Student: The target is Late endosomal/lysosomal adaptor and MAPK and MTOR activator 4, from Bdelloidea: MSTAINKVFDNVPDCIGYLIMNEDGSVEHSHGELQNNEQAANLIYKMVLCAAKVSVHPTKQLAFKRFTVSDDQFVYCIACANHRIYVAKRRQESSTLA

The starting design is a nanobody of 121 residues: QVQLQESGGGLVQPGGSLRLSCAASGFTVSDSPMSWVRQAPGEGREWVSVIMDGGSLKYYVDSVKGRFTIARDNVKNTLYLLMDSLKSDDTAVYYCAKEDFQHEPTLDSYWGQGTQVTVSS

Predicted starting complex, target first:
């Protein structure tokens, strides 16, 4: 399972959790800090749906293939491929004074 | 009944800054995902930024990352978009939107009337 996430994201450094969802938002697999985290899965799925609006084009359904969402502590790397939504959670890079 | 009122647009030079405001009524801004959407004449709509319910997660389209900041003020029930380092490509009407996930499989949004942002030298 971790191999699929590394393949999709090309080796996510400091990954602390991952999530694989079906196109309908149901969780296929979860691990680490995202394991059994229904609230996080629901929020991420909502963000994917919002991002899909940005890319609604008759011939370019793949416009939202990869993106990130973040807060002050974490970054969620998101990729949509093979009728799946892949999520890797990592900590925000500490940037003292940056 | 949901109402959204955008303000704060105007004419600025490249490199300038603006703060857009969206006063909301009929719902609490922290209870729904909120977004800023922009549309230039003759172009499609572009979701510029989204802030999820609860205020934790934010999205920015690549063209505005590092320049724009989305924020909520729950006391004033107001959504903001802080726009720095403005470019001519940012010229558009900016709309505040309340995202609604009640209708599957598509998302429905409630929109304000928009505020014009013009970036020109």
């Amino acid at each position: 399972m971790s191999t699929a996430i590394n393949k999709v994201f090309d080796n996510v450094p400091d990954c602390i959790g991952y999530l694989i969802m079906n196109e309908d938002g149901s969780v296929e697999h979860s691990h680490g800090e995202l394991q059994n985290n229904e609230q996080a899965a629901n929020l991420i799925y909502k963000m994917v749906l919002c991002a899909a609006k940005v890319s609604v084009h008759p011939t370019k359904q793949l416009a939202f293939k990869r993106f990130t969402v973040s807060d002050d502590q974490f970054v969620y790397c998101i990729a949509c491929a093979n009728h799946r939504i892949y999520v890797a959670k990592r900590r925000q890079e500490s940037s003292t004074l940056a | 009944q949901v109402q959204l009122q955008e303000s704060g647009g105007g004419l600025v030079q490249p490199g300038g800054s603006l703060r857009l405001s969206c006063a909301a009524s009929g719902f609490t801004v922290s209870d729904s995902p909120m977004s800023w959407v922009r549309q230039a004449p003759g172009e499609g709509r572009e979701w510029v930024s989204v802030i999820m319910d609860g205020g934790s997660l934010k999205y920015y389209v690549d063209s505005v990352k590092g320049r724009f900041t989305i924020a909520r003020d729950n006391v004033k029930n107001t959504l903001y978009l802080l726009m720095d380092s403005l470019k001519s490509d940012d010229t558009a009407v900016y709309y505040c939107a309340k995202e609604d996930f009640q209708h599957e499989p598509t998302l429905d949004s409630y929109w304000g009337q928009g505020t014009q942002v013009t970036v020109s030298s």

How does it sit on the target?

Tutor: Every structure and binding effect we discuss is a computed prediction, not a measurement. Numbering runs sequentially along each chain, with no antibody scheme.

The binder's CDR2 spans a target helix and strand. Its Val50, Met52 and Asp53 meet the helix around Lys46 and Met47, while its Leu57, Lys58 and Tyr59 follow the strand from Phe67 to Ser70. CDR3 lies around the target's Leu49, Cys50 and Lys53. From the framework, Trp47 rests on target Lys53 and Val54, and Lys65 hydrogen-bonds to target Thr68. This design is our first reference, meaning the best so far.

Student: Relative to the reference, would changing the binder's Asp53 to Trp be expected to raise or lower binding?

Tutor: Lower it, most likely, and by a lot. Asp53 forms a salt bridge with target Lys46, whereas the variant has no reliable pose. Trading that charge pair for a bulky neutral ring is a plausible cause.

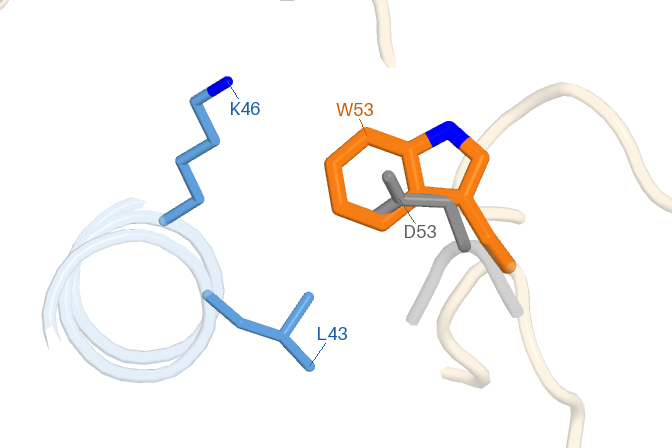
Asp53 to Trp, with the old side chain gray, the new one orange, and target Leu43 and Lys46 blue. The close-ups each come from a single predicted structure, whose polar contacts are dashed; the description keeps to bonds found in a majority of the models.

Student: Is Ser109 to Val a gain, a loss or neutral for binding?

Tutor: Neutral, as predicted. Serine hydrogen-bonds to target Lys53, which valine only grazes. That bond seems dispensable, though the reference keeps serine.

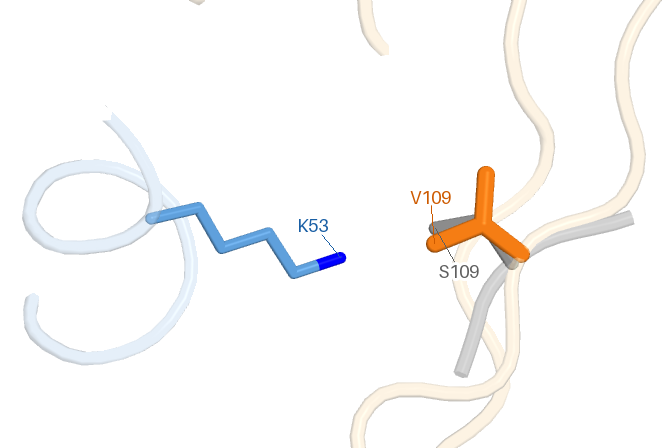
Ser109 to Val beside target Lys53.

Student: Does the Leu57 to Val variant outperform the reference?

Tutor: No, it is predicted to underperform badly. Leucine nestles against target Val69, Ser70 and Tyr76, and with valine the binder's placement is uncertain. The shorter side chain may fail to reach across this patch.

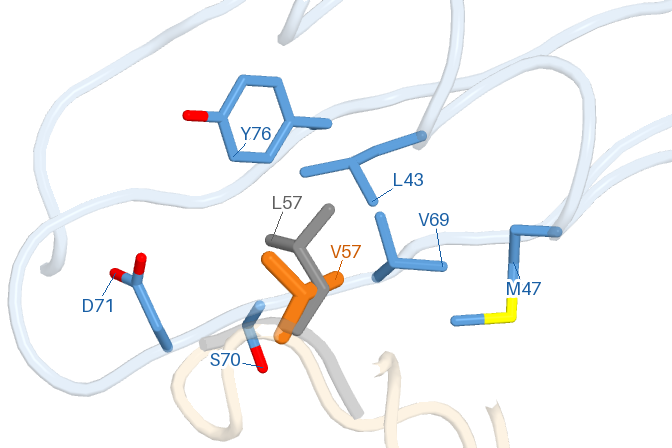
Leu57 to Val, laid onto the reference's pose, near target Val69, Ser70 and Tyr76.

Student: Would Val50 to Trp raise or lower binding?

Tutor: Lower it, by prediction. The binder's valine sits against target Met47 and Cys50, and the variant finds no convincing pose. Tryptophan is probably too large for that space.

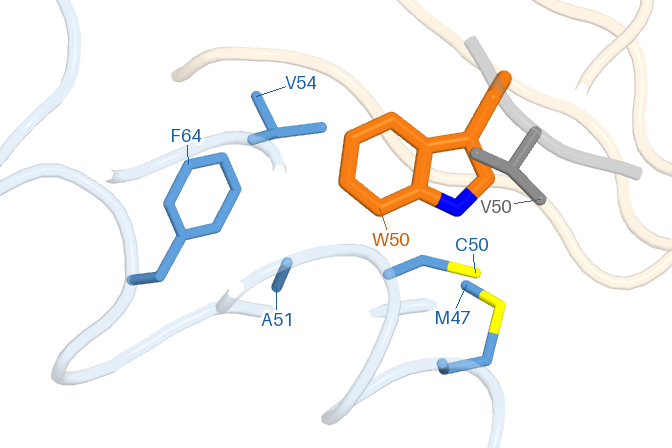
Val50 to Trp among target Met47, Cys50, Ala51 and Val54.

Student: How would you label Phe101 to Thr: gain, loss or neutral?

Tutor: Neutral, in the prediction. The ring lies across target Lys46, Leu49 and Cys50, while threonine just brushes Lys46. The contacts don't explain why giving up that packing costs so little.

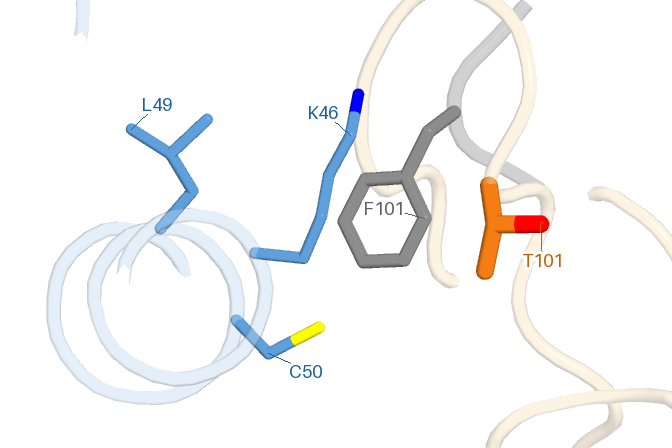
Phe101 to Thr beside target Lys46, Leu49 and Cys50.

Student: Does Val50 to Tyr bind better than the reference?

Tutor: No, its computed binding is far worse. Valine's fit against target Met47 and Cys50 gives way to an unsettled pose. Both large aromatics fare poorly here, which suggests limited room.

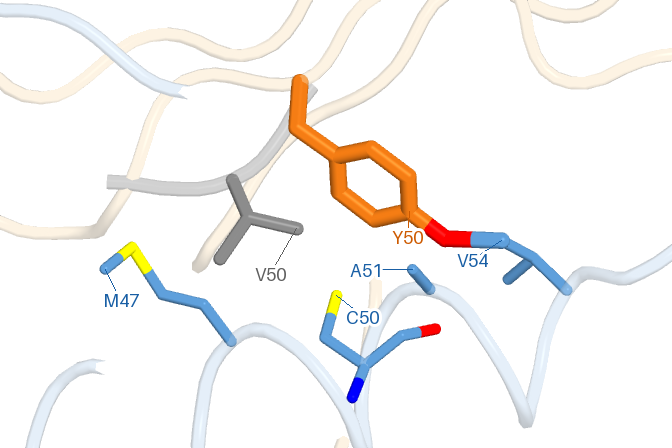
Val50 to Tyr among target Met47, Cys50, Ala51 and Val54.

Student: Should Asp108 to Glu strengthen or weaken binding?

Tutor: Neither; binding is expected to stay about the same. Either acid makes only glancing contact with target Lys53, so the extra length probably has little to act on.

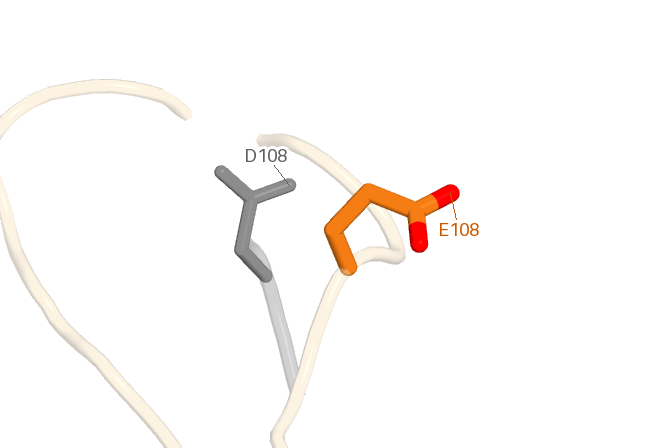
Asp108 to Glu, with the old binder laid onto the new pose and no target residue near enough to draw.

Student: Take Asp53 to Tyr, Leu107 to Phe and Ser109 to Tyr together. Gain, loss or neutral?

Tutor: A large predicted loss. In the reference, Asp53 pairs with target Lys46, Leu107 leans on target Leu49, Cys50 and Lys53, and Ser109 bonds to that same Lys53. The variant cannot be placed reliably. Lost charge or added bulk could be responsible, but no replacement can be singled out.

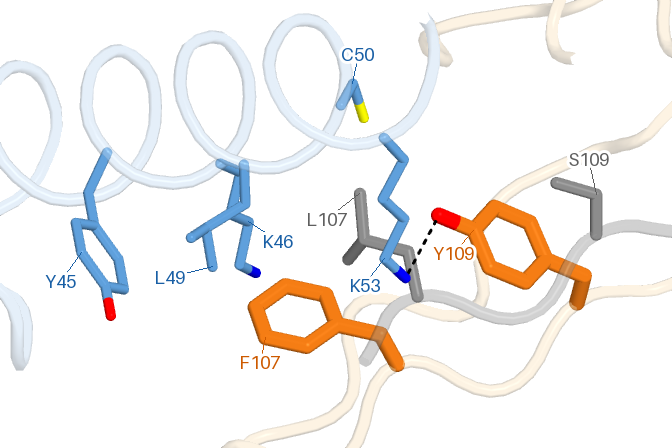
Leu107 to Phe and Ser109 to Tyr near target Leu49, Cys50 and Lys53.

Student: Does combining Lys58 to Gln, Phe101 to Gln and Asp108 to Tyr outperform the reference?

Tutor: No, it underperforms in the prediction. Originally, Lys58 makes a backbone-to-backbone hydrogen bond with target Ser70, Phe101 covers part of the helix, and Asp108 skims target Lys53. With no trustworthy pose afterward, the contacts cannot say which change hurts.

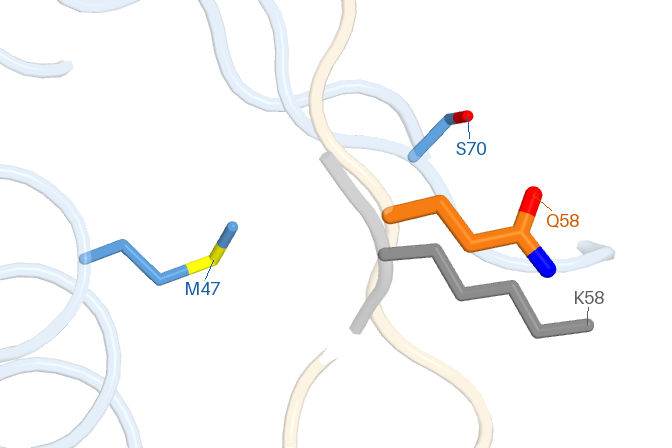
Lys58 to Gln near target Met47 and Ser70.

Student: Would Met52 to Ile, Asp53 to Ser and Glu99 to Phe together raise or lower binding?

Tutor: Lower it sharply, the prediction says. Met52 rests on target Leu43, Lys46 and Met47. Asp53 and Glu99 form salt bridges with target Lys46 and Lys53 respectively, and Glu99 also touches target Cys50. The variant has no clear pose. Removing both acids may be costly, though their effects are tangled with methionine's.

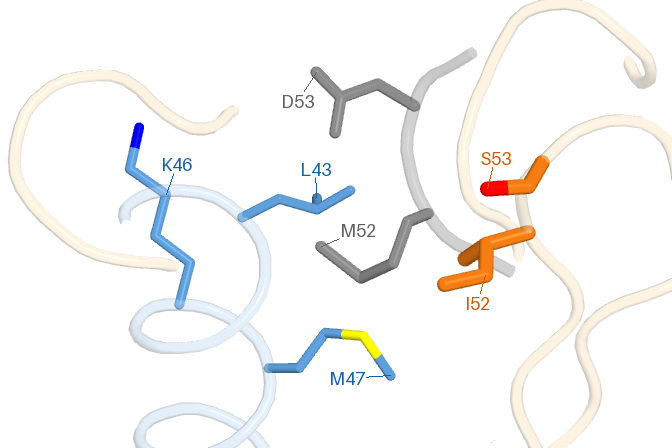
Met52 to Ile and Asp53 to Ser beside target Leu43, Lys46 and Met47.

Student: Is Tyr59 to Leu a gain, a loss or neutral?

Tutor: A heavy loss in modelled binding. Tyrosine spans the target's Met47 on the helix and Phe67 and Val69 on the strand. Leucine leaves the pose in doubt, perhaps because it lacks the broad, flat surface to join them.

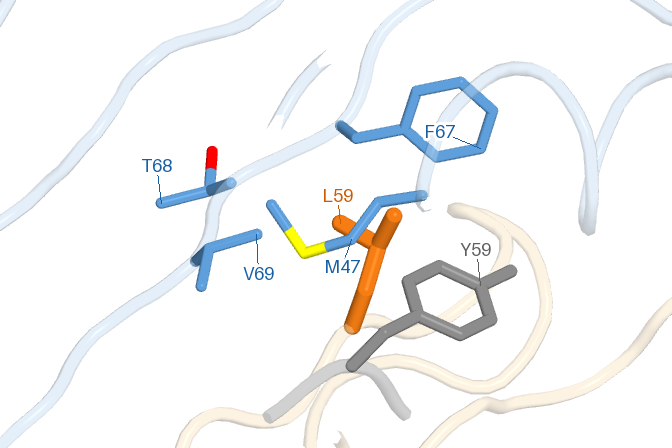
Tyr59 to Leu against target Met47, Phe67, Thr68 and Val69.

Student: Does Ser56 to Tyr beat the reference?

Tutor: No, it is expected to bind less well. Serine lightly touches target Ser70 and Asp71, and the variant has no dependable placement. A large ring may be hard to accommodate even at this edge.

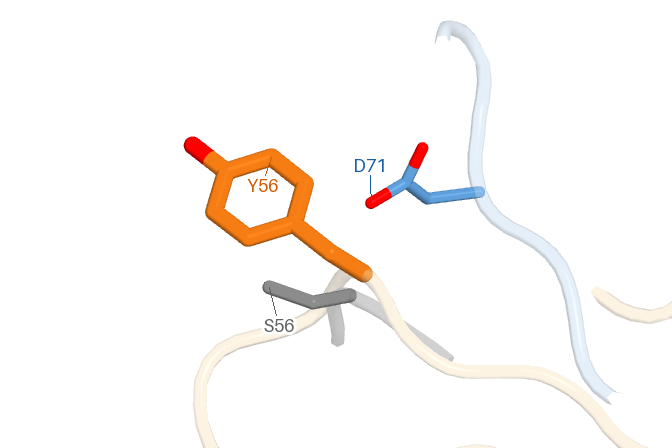
Ser56 to Tyr beside target Asp71.

Student: Which way would Leu57 to Phe move binding?

Tutor: Down, by prediction. Leucine's seat on target Val69, Ser70 and Tyr76 gives way to an uncertain pose. Since smaller valine also loses, shape seems to matter beyond hydrophobicity.

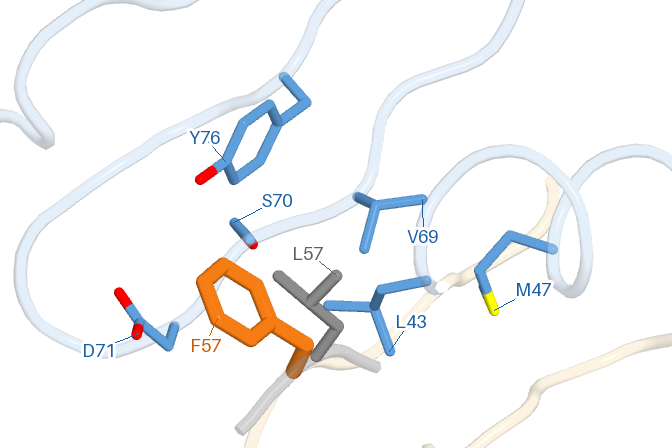
Leu57 to Phe near target Val69, Ser70 and Tyr76.

Student: And Glu104 to Arg: gain, loss or neutral?

Tutor: A predicted gain. Glutamate has no lasting contact with the target, whereas arginine hydrogen-bonds to target Asn42 and lies against Tyr45. Its long side chain ends in a flat group that donates hydrogen bonds and suits aromatic neighbours, which may extend the interface. This variant becomes the reference.

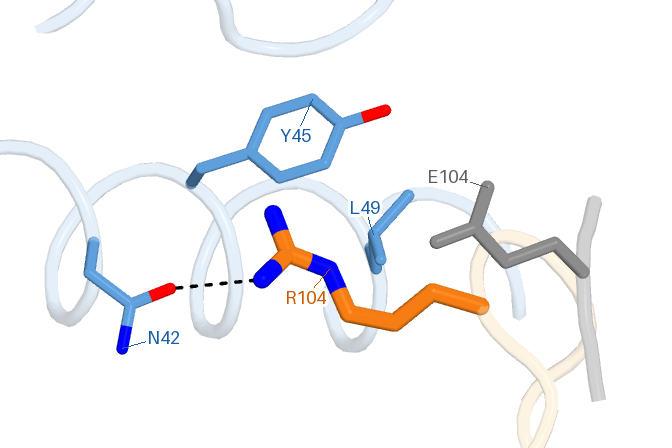
Glu104 to Arg beside target Asn42, Tyr45 and Leu49.

Student: Does Ser56 to Asn outperform this new reference?

Tutor: No, they are predicted to perform alike. Both residues only skim target Ser70 and Asp71, so a modest polar side chain seems tolerated where tyrosine is not. Serine stays.

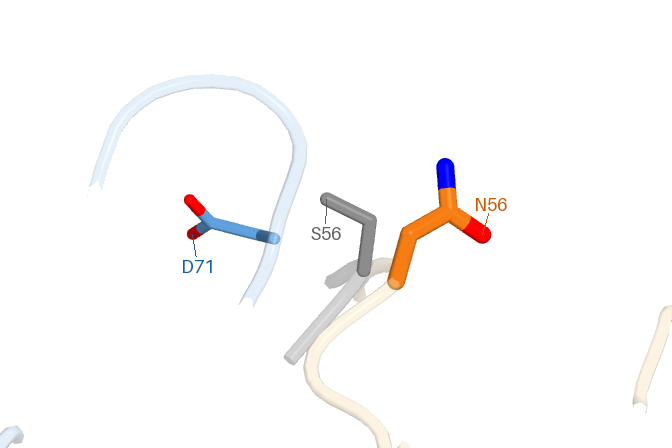
Ser56 to Asn beside target Asp71.

Student: Would Leu57 to Glu raise or lower binding?

Tutor: It is expected to lower it greatly. No credible pose replaces leucine's packing against target Val69, Ser70 and Tyr76. Burying a charge on this largely nonpolar patch is probably unfavorable.

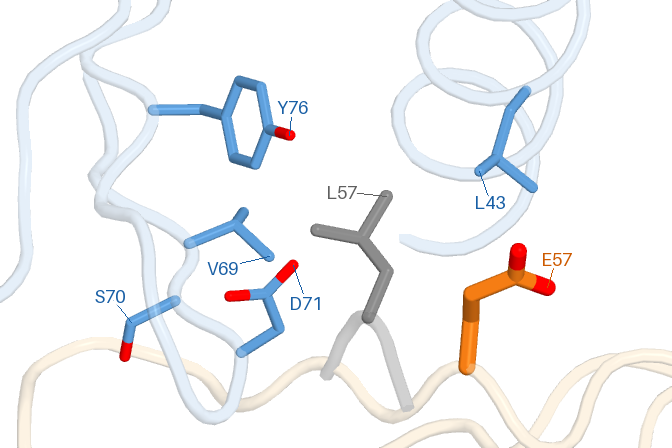
Leu57 to Glu near target Val69, Ser70, Asp71 and Tyr76.

Student: Does Phe101 to Arg count as a gain, a loss or neutral?

Tutor: A large computed loss. Phenylalanine covers target Lys46, Leu49 and Cys50, while arginine leaves the binder without a firm position. Because threonine is tolerated, losing the ring is an unlikely explanation. A long, positive side chain near target Lys46 may be the trouble.

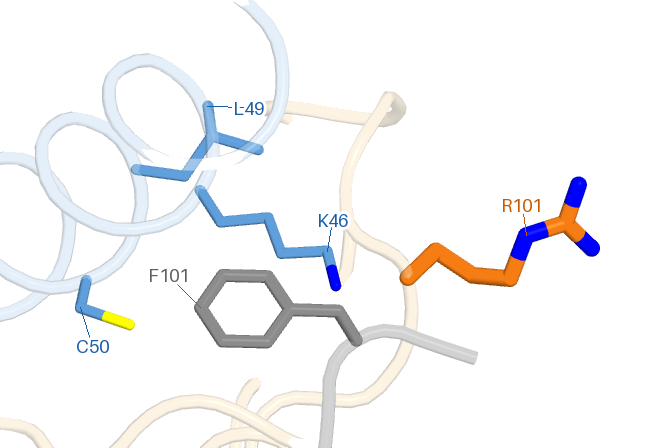
Phe101 to Arg beside target Lys46, Leu49 and Cys50.

Student: Does Asp53 to Glu outperform the reference?

Tutor: Yes, it is predicted to bind better. Glutamate keeps the salt bridge with target Lys46 and adds packing against target Leu43. Elsewhere, the binder's Tyr59 gains contact with target Ala51. The extra methylene may let the loop settle more closely while preserving the charge pair. Glu53 joins Arg104 in the reference.

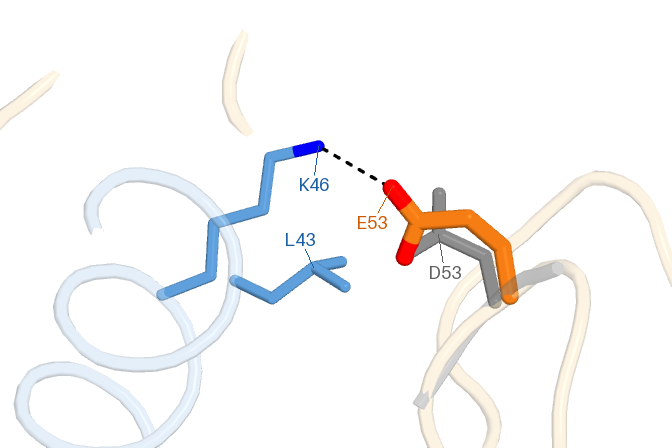
Asp53 to Glu beside target Leu43 and Lys46.

Student: Would Lys58 to Arg, Leu107 to Tyr and Ser109 to Val together raise or lower binding?

Tutor: Raise it, according to the prediction. Arg58 retains the backbone bond with target Ser70. Leu107 presses on target Cys50 and Lys53, whereas Tyr107 only grazes Leu49, Cys50 and Ser55. Val109 gives up serine's bond to target Lys53 and has no stable contact. These contacts don't explain the gain. Val109 alone is neutral in the starting design, and no single replacement can take the credit. All three are carried forward.

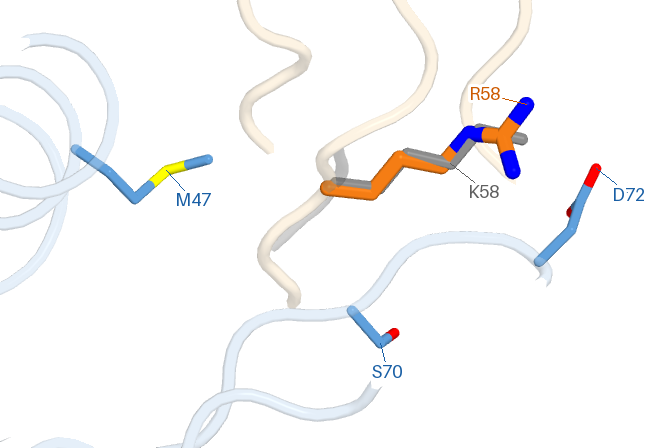
Lys58 to Arg near target Met47, Ser70 and Asp72.

Student: Which design is best overall?

Tutor: That last variant: QVQLQESGGGLVQPGGSLRLSCAASGFTVSDSPMSWVRQAPGEGREWVSVIMEGGSLRYYVDSVKGRFTIARDNVKNTLYLLMDSLKSDDTAVYYCAKEDFQHRPTYDVYWGQGTQVTVSS

It carries Asp53 to Glu, Lys58 to Arg, Glu104 to Arg, Leu107 to Tyr and Ser109 to Val. Its predicted binding is far better than the starting design's, with moderate confidence in the modelled interface.

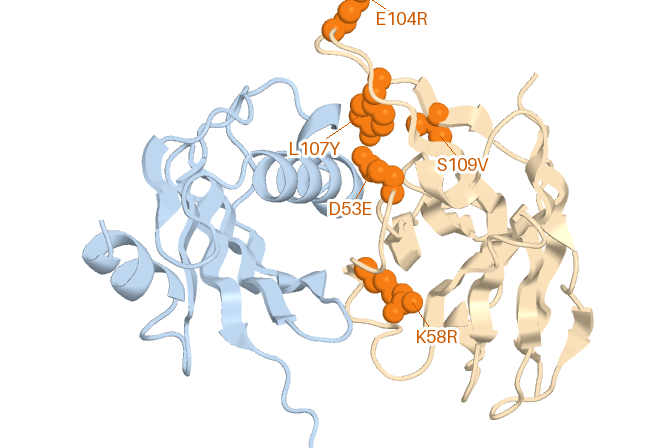
The whole final complex, with the target pale blue, the binder pale orange and side chains that differ from the start as orange spheres.

Student: So what does this target want from a binder?

Tutor: The predictions favor a closely fitted CDR2 across the target's helix and strand. That means compact Val50 against target Met47 and Cys50, leucine at 57 against target Val69 and Tyr76, and Tyr59's ring between target Met47 and Phe67. Position 53 favors an acid facing target Lys46, with glutamate ahead of aspartate. The binder's Met52 packing, its backbone bond from 58 to target Ser70 and its Lys65 bond to target Thr68 all persist, though none is tested alone.

CDR3 appears more forgiving, accepting threonine at 101, glutamate at 108 and valine at 109. Arginine is favored over glutamate at 104, although its contacts with target Asn42 and Tyr45 are not among the final design's steady ones. Arg58 and Tyr107 have support only in combination with Val109.

The predictions argue against large aromatics at binder positions 50, 53 and 56, against shrinking, enlarging or charging Leu57, against leucine at 59, and against arginine at 101, beside the target's Lys46.